User: The target is a GIY-YIG domain-containing protein from Rhodospirillales.

Target sequence: MDLTLNWRGPIGAGNFPIKTDLIEELNESGIYLRVKTYKNERNVVYIGQSRKLLSRFEQHIRNLLSFKQMLRDTRGHVVAQKELQHPFLFLNNLPKLASFALAEAERVKFYFALSRDGFDEEYLFLIESVLKSRAEEIRQEDVENIQNISSGEFDHDIQIFNDYSRVNKEGQKLIINIIGKKQIVITAQQDYE

Starting minibinder: MSELDKKAEETAQFLLEAAQKHNISSELFISAILDAFDESGLDPTFTEAVEAYFKQKKAEANR

Folding the sequences together gives this model.
Amino acid sequence: MDLTLNWRGPIGAGNFPIKTDLIEELNESGIYLRVKTYKNERNVVYIGQSRKLLSRFEQHIRNLLSFKQMLRDTRGHVVAQKELQHPFLFLNNLPKLASFALAEAERVKFYFALSRDGFDEEYLFLIESVLKSRAEEIRQEDVENIQNISSGEFDHDIQIFNDYSRVNKEGQKLIINIIGKKQIVITAQQDYE
Amino acid sequence: MSELDKKAEETAQFLLEAAQKHNISSELFISAILDAFDESGLDPTFTEAVEAYFKQKKAEANR
Repeated sequence: MDLTLNWRGPIGAGNFPIKTDLIEELNESGIYLRVKTYKNERNVVYIGQSRKLLSRFEQHIRNLLSFKQMLRDTRGHVVAQKELQHPFLFLNNLPKLASFALAEAERVKFYFALSRDGFDEEYLFLIESVLKSRAEEIRQEDVENIQNISSGEFDHDIQIFNDYSRVNKEGQKLIINIIGKKQIVITAQQDYE
Repeated sequence: MSELDKKAEETAQFLLEAAQKHNISSELFISAILDAFDESGLDPTFTEAVEAYFKQKKAEANR
């Protein structure tokens, strides 16, 4: 079975709410990379999927602006964890927190592959898991949501093709550094006891 | 002017100034900040005052 990730983007590079000629298409499912670029070309990446990409992208931005995610300085060093415990400390730190959150939100770019362009949305979880596994193997970019990654169980071989033809050279290099070569092959697993 | 109102106005002014330095919708930003205020356990009266002052100052800045 062949699945194709037709990569597009970036979108959201400091223009929020997100403005794109793809707004209606982004109300559909796909795979995405959330990328924040810091000084010295350091990248911090989140790999995800959604049945409604636009809604998920806006949730990412809202979570940064409401301190529900880690905030980083211009060099990518962590300066705040999510949410503060005490109202007095929160309010006293608010000028600093708000400035970091706005800067973080402005750094965010999304690259994405629409389900309609090359795969059935039933494969969203599989593709996300495979890309996270590849990112852990490659380790050329910081991926902050690598977790326990399980290979799916399939009764047939799967090939995942990456198409970067709609992404500029800078974006292509970045995505390749995260998930690797154009083709990813998954062999069917057999239970041998 | 009460101490709560003075602090709320100062907070709103800062939030507006911070948002104006970035390409982020001030409506999205203030909405997210008010959620953070609610989740942090701040007095709802303070939160409402900040929202009111932010809207007022934004309207004045856009004229």

Reply: The structures and binding effects that follow may be plausible, but all are computed and none is measured.

User: What happens with A32S and D35E? In the binder's second helix, Ala32 rests against target Arg62, Leu65 and Ser66, and Asp35 forms a salt bridge with Arg62.

Reply: The pair is predicted to be harmless, and the starting design remains the running best. Ser32 touches only Leu65, Glu35 pairs with target Lys68 instead, and binder Ser31 loses its backbone hydrogen bond to Arg62. One salt bridge may stand in for the other.

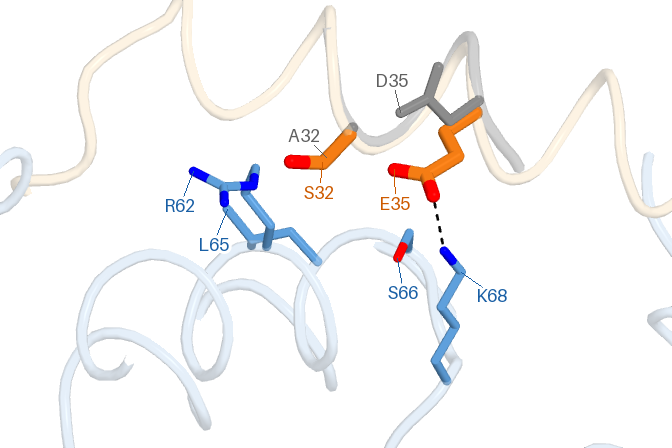
A32S and D35E near target Arg62, Leu65, Ser66 and Lys68, with old side chains gray, new ones orange and target residues blue. In every panel, a dashed line is a polar contact in that particular model; the description keeps to bonds found in a majority of the models.

User: How about L28A with A32K? Both original residues touch target Leu65 from the second helix.

Reply: Predicted binding is far weaker, and no reliable pose emerges. Trimming leucine and adding a charge beside the same hydrophobic residue could each be costly.

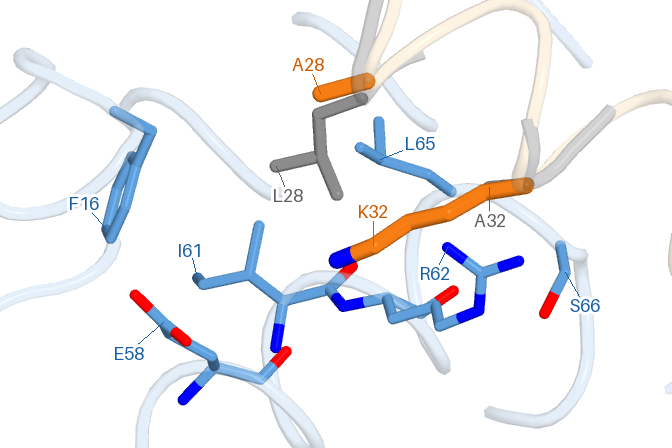
L28A and A32K laid onto the earlier design's pose, near target Arg62, Leu65 and Ser66.

User: Next come H22V and G41V. His22, in the first helix, lies against target Leu102, Ala103 and Glu106 and hydrogen-bonds to Glu106. Gly41, in a loop, grazes target Pro87.

Reply: This candidate ranks much worse, with its placement uncertain. Valine's side chain cannot make histidine's hydrogen bond, and the loop may need glycine's flexibility.

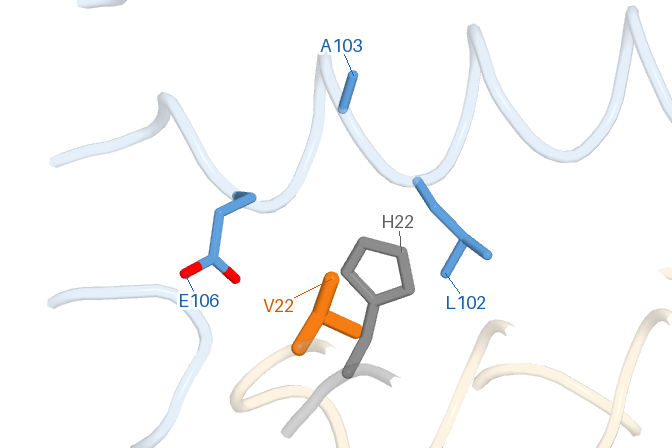
H22V beside target Leu102, Ala103 and Glu106.

User: And I24A with F37T? Loop residue Ile24 contacts target Leu102, Ala105 and Glu106, while Phe37, in the second helix, meets target Phe90 and Leu94.

Reply: It underperforms badly in silico and has no dependable pose. Both substitutions remove hydrophobic bulk, probably weakening two separate anchors.

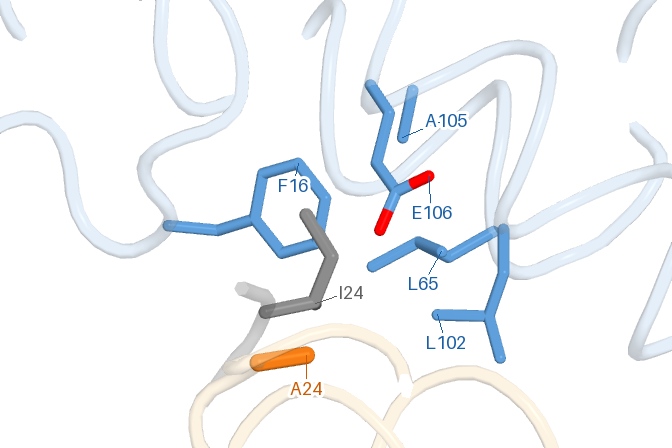
I24A near target Leu102, Ala105 and Glu106.

User: What do E39W and L42W do? Glu39, in the second helix, forms a salt bridge with target Lys68, and loop residue Leu42 touches target Pro87 and Phe90.

Reply: They are predicted to be very harmful. Trp39 lies against Lys68 without the charge pairing, and Trp42 touches target Pro87 and Leu91. Binder Asn23 and Ile24 lose contacts with target Glu106 and Ala105, respectively, so the large rings may shift the whole binder.

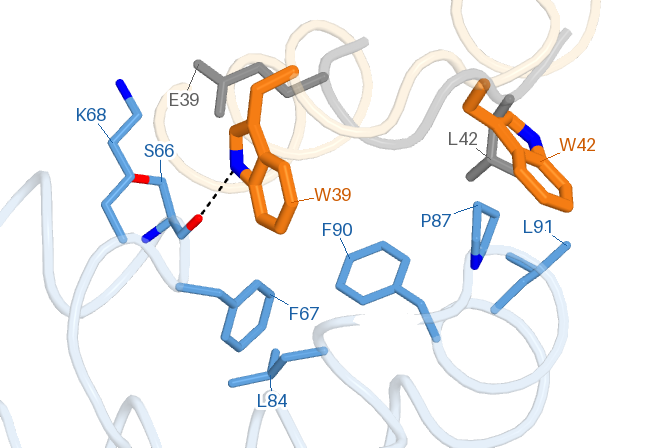
E39W and L42W near target Lys68, Pro87, Phe90 and Leu91.

User: Consider I24K and S31W. Ile24 sits against target Leu102, Ala105 and Glu106, and Ser31, in the second helix, hydrogen-bonds to target Arg62 through backbone and side chain.

Reply: The candidate is far inferior by the score, and its position is unresolved. Lysine may suit the largely nonpolar patch poorly, or tryptophan may crowd Arg62.

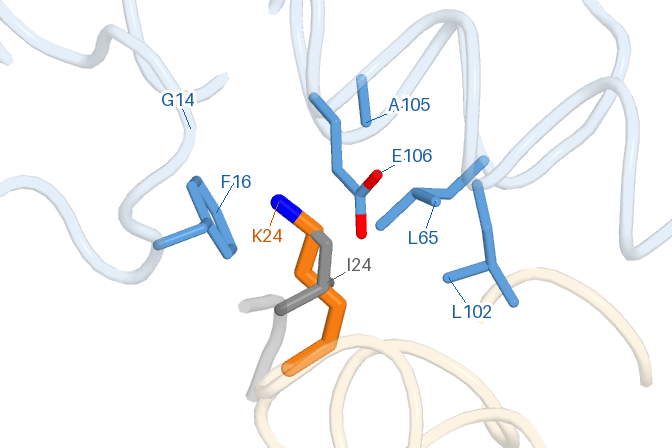
I24K near target Leu102, Ala105 and Glu106.

User: What about S25D and I33V? Loop residue Ser25 makes a backbone-to-backbone hydrogen bond with target Phe16, and Ile33, in the second helix, touches target Phe67.

Reply: Predicted binding is stronger, so this becomes the running best. Asp25 keeps the backbone bond and adds contact with target Pro17, while Val33 only brushes target Leu65, Phe67 and Leu94. Binder Ile24, Leu28 and Phe37 now reach target Gly14, Phe16 and Leu91, respectively. The binder may settle more snugly, though neither substitution can be credited alone.

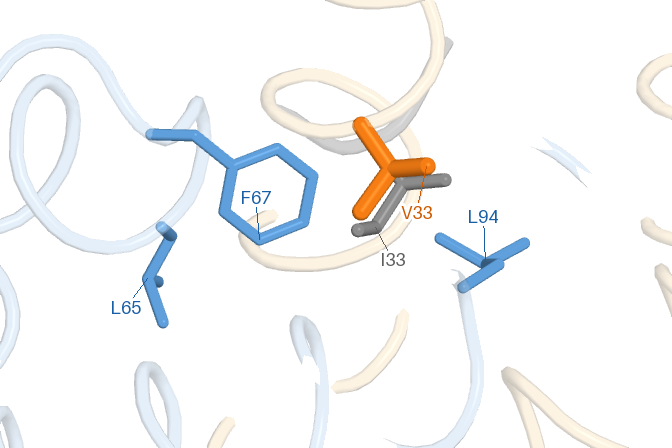
I33V among target Leu65, Phe67 and Leu94.

User: Building on that, how do D25E and F37A fare? Asp25 contacts target Phe16 and Pro17, and Phe37 covers target Phe90, Leu91 and Leu94.

Reply: They rank worse than the running best. Glu25 preserves the loop contacts, but Ala37 reaches only Phe90, which binder Ala36 now also touches. Lost packing against the two leucines is the likelier cause.

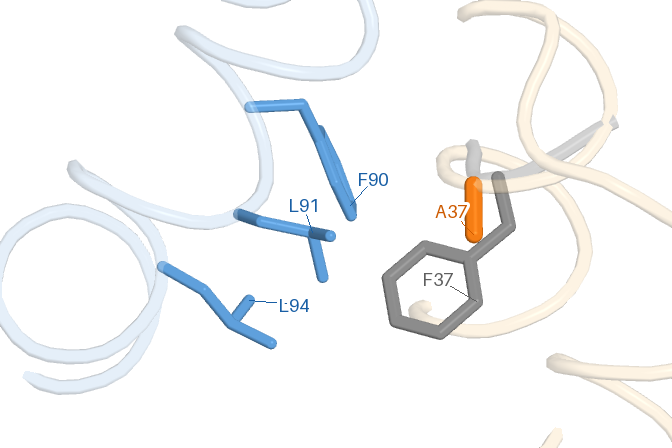
F37A beside target Phe90, Leu91 and Leu94.

User: Suppose the substitutions are D35Q and F37M, replacing the salt bridge to target Arg62 and that same ring.

Reply: Predicted binding is about unchanged, and the running best stays. Gln35 merely skims target Ser66 and Lys68, while Met37 holds target Phe90 and Leu94 and binder Lys7 picks up Leu91. This suggests that the salt bridge is dispensable and that a long nonpolar side chain can replace the ring.

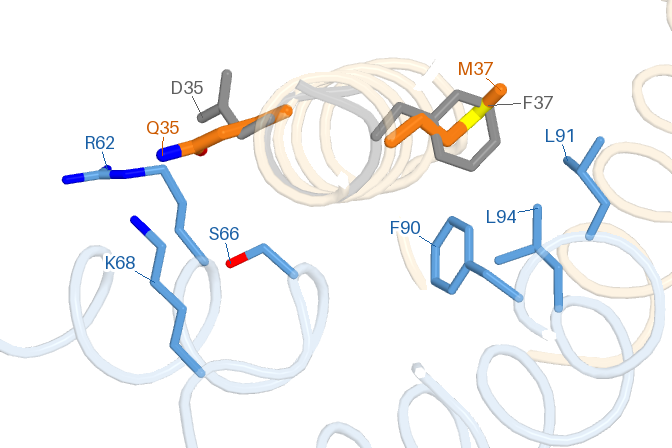
D35Q and F37M near target Arg62, Lys68, Phe90 and Leu94.

User: And A32H with S40T? Ala32 now touches target Leu65 and Ser66, and Ser40, in the second helix, touches target Phe90.

Reply: The candidate ranks about level and is not carried forward. His32 adds contact with target Arg62 and Thr40 with Pro87, but binder Ser31 and Asp35 lose their bonds to Arg62. Gains and losses may cancel.

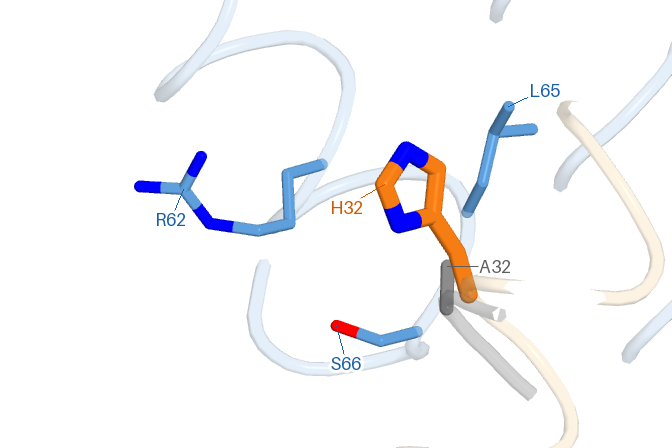
A32H beside target Arg62, Leu65 and Ser66.

User: How do H22I and A36Y compare? His22 contacts target Leu102 and hydrogen-bonds to Glu106, while Ala36, in the second helix, sits against target Ser66 and Phe67.

Reply: Predicted binding is much weaker, with no trustworthy pose. Isoleucine gives up the hydrogen bond, and tyrosine may not fit where alanine does.

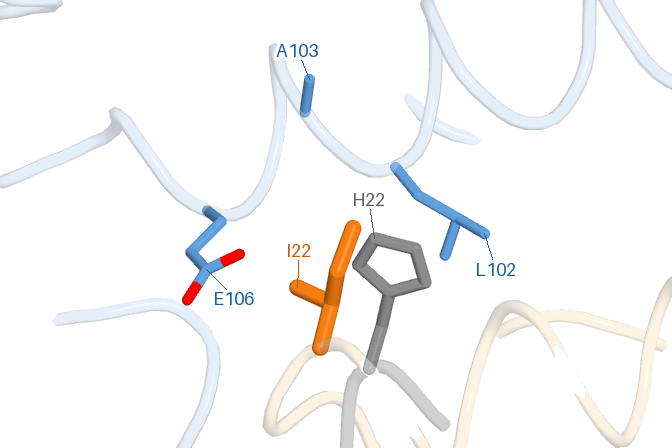
H22I near target Leu102, Ala103 and Glu106.

User: What of F29W and F46W? Phe29, in the second helix, packs against target Leu65, Ala98 and Leu102, and Phe46, in the third, against target Leu91.

Reply: This candidate is inferior by the score. Both tryptophans keep the same partners, while binder Ile24 trades target Gly14 for Glu106 and binder Phe37 loses Leu91. The bigger rings may disturb neighboring packing.

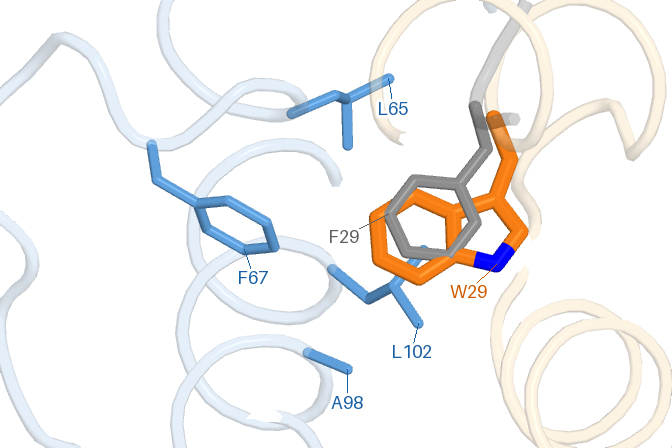
F29W among target Leu65, Phe67, Ala98 and Leu102.

User: Then there are A19S and F46R. Ala19, in the first helix, has only glancing contact with target Leu102, and Phe46 rests on target Leu91.

Reply: Together they rank far worse. Ser19 still grazes Leu102, but Arg46 finds no stable partner, and binder Phe14, Phe37 and Leu42 lose target Ala98, Leu91 and Phe90, respectively. A charge probably suits this hydrophobic area poorly, although serine could also unsettle the fold.

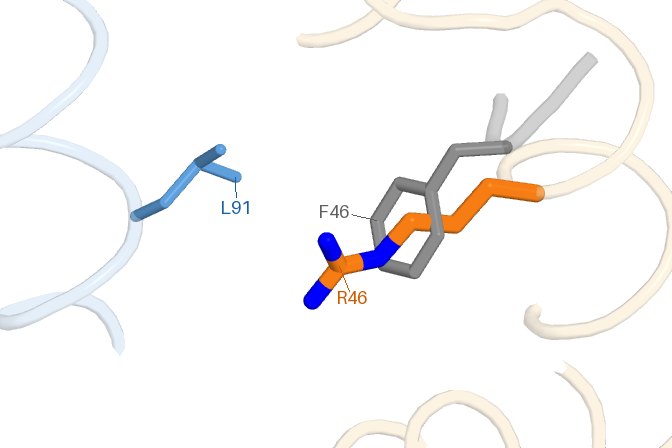
F46R near target Leu91.

User: What happens with H22R and G41I? His22 touches target Leu102 and bonds to Glu106, while Gly41 has no lasting target contact.

Reply: The pair is predicted to be highly harmful. Arg22 keeps Leu102 and forms a salt bridge with Glu106, Ile41 stays off the target, and binder Phe37 loses target Leu91. These contacts hardly explain so large a drop. Strain from a branched residue in the loop is one possibility.

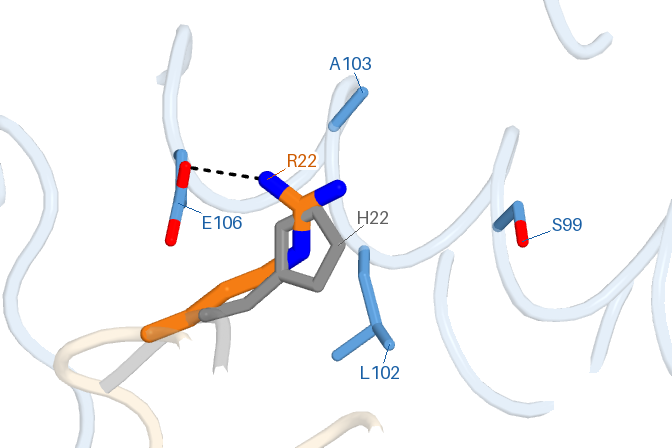
H22R near target Ser99, Leu102, Ala103 and Glu106.

User: How about A32L with F46W? Ala32 meets target Leu65 and Ser66, and Phe46 meets target Leu91.

Reply: It underperforms heavily in silico. Leu32 adds target Arg62 and Trp46 keeps Leu91. Binder Asn23 and Ile24 gain target Phe16, while binder His22 loses packing against Glu106. Size at position 32 is an incomplete explanation, since histidine is tolerated. Trp46, shared with another weaker candidate, may contribute.

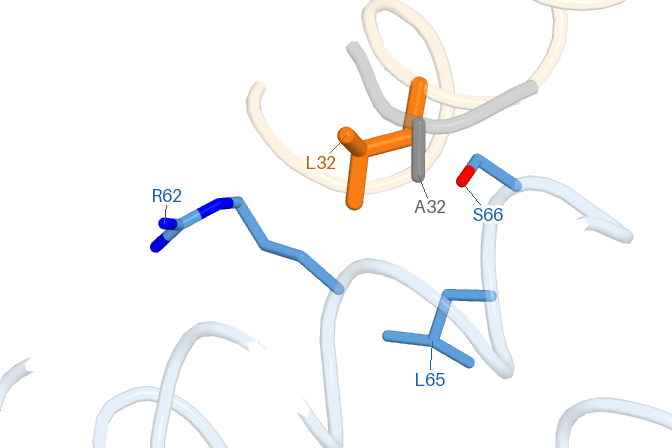
A32L beside target Arg62, Leu65 and Ser66.

User: And N23G with S40Y? Loop residue Asn23 lightly touches target Gly14 and Asn15, and Ser40 contacts target Phe90.

Reply: This candidate outperforms the running best in silico and replaces it. Gly23 just brushes Gly14, while Tyr40 spreads across target Leu84, Pro87 and Phe90 and hydrogen-bonds to the Leu84 backbone. Binder Phe14, Phe37 and Leu42 each give up a contact. Tyrosine's ring and hydroxyl plausibly outweigh that, though glycine may also ease the loop.

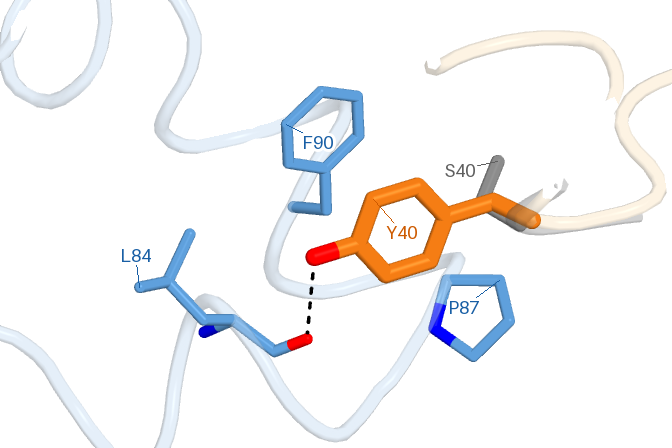
S40Y against target Leu84, Pro87 and Phe90.

User: Which design is best overall?

Reply: The one carrying N23G, S25D, I33V and S40Y. It ranks better than the start, and its interface is predicted with confidence.

Final sequence: MSELDKKAEETAQFLLEAAQKHGIDSELFISAVLDAFDEYGLDPTFTEAVEAYFKQKKAEANR

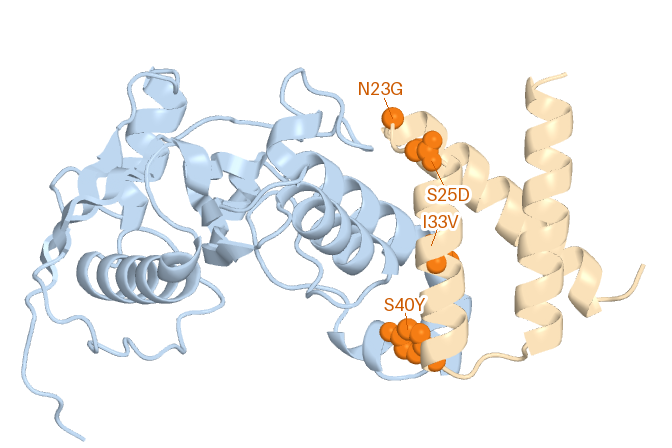
The final complex, with the target pale blue, the binder pale orange and side chains that differ from the start as orange spheres.

User: What does this target want from a binder?

Reply: The predictions favor broad hydrophobic coverage, though paired substitutions leave individual roles uncertain. Binder Ile24, Leu28 and Phe29 cover the patch around target Leu65, Ala98 and Leu102, and binder Phe14 meets target Pro95. Position 37 favors phenylalanine or methionine against target Phe90 and Leu94, and position 46 phenylalanine against target Leu91. Tyr40 extends the interface to target Leu84.

Among polar contacts, the predictions favor keeping binder His22 at target Glu106, Ser31 near target Arg62 and Glu39 at target Lys68, while position 35 is more forgiving. The best design also has Gly23 and Asp25 in the loop, Val33, and alanines at 32 and 36.

They disfavor shrinking the nonpolar anchors, placing charges on hydrophobic patches, putting branched residues at Gly41, and forcing tryptophan into positions that are already packed.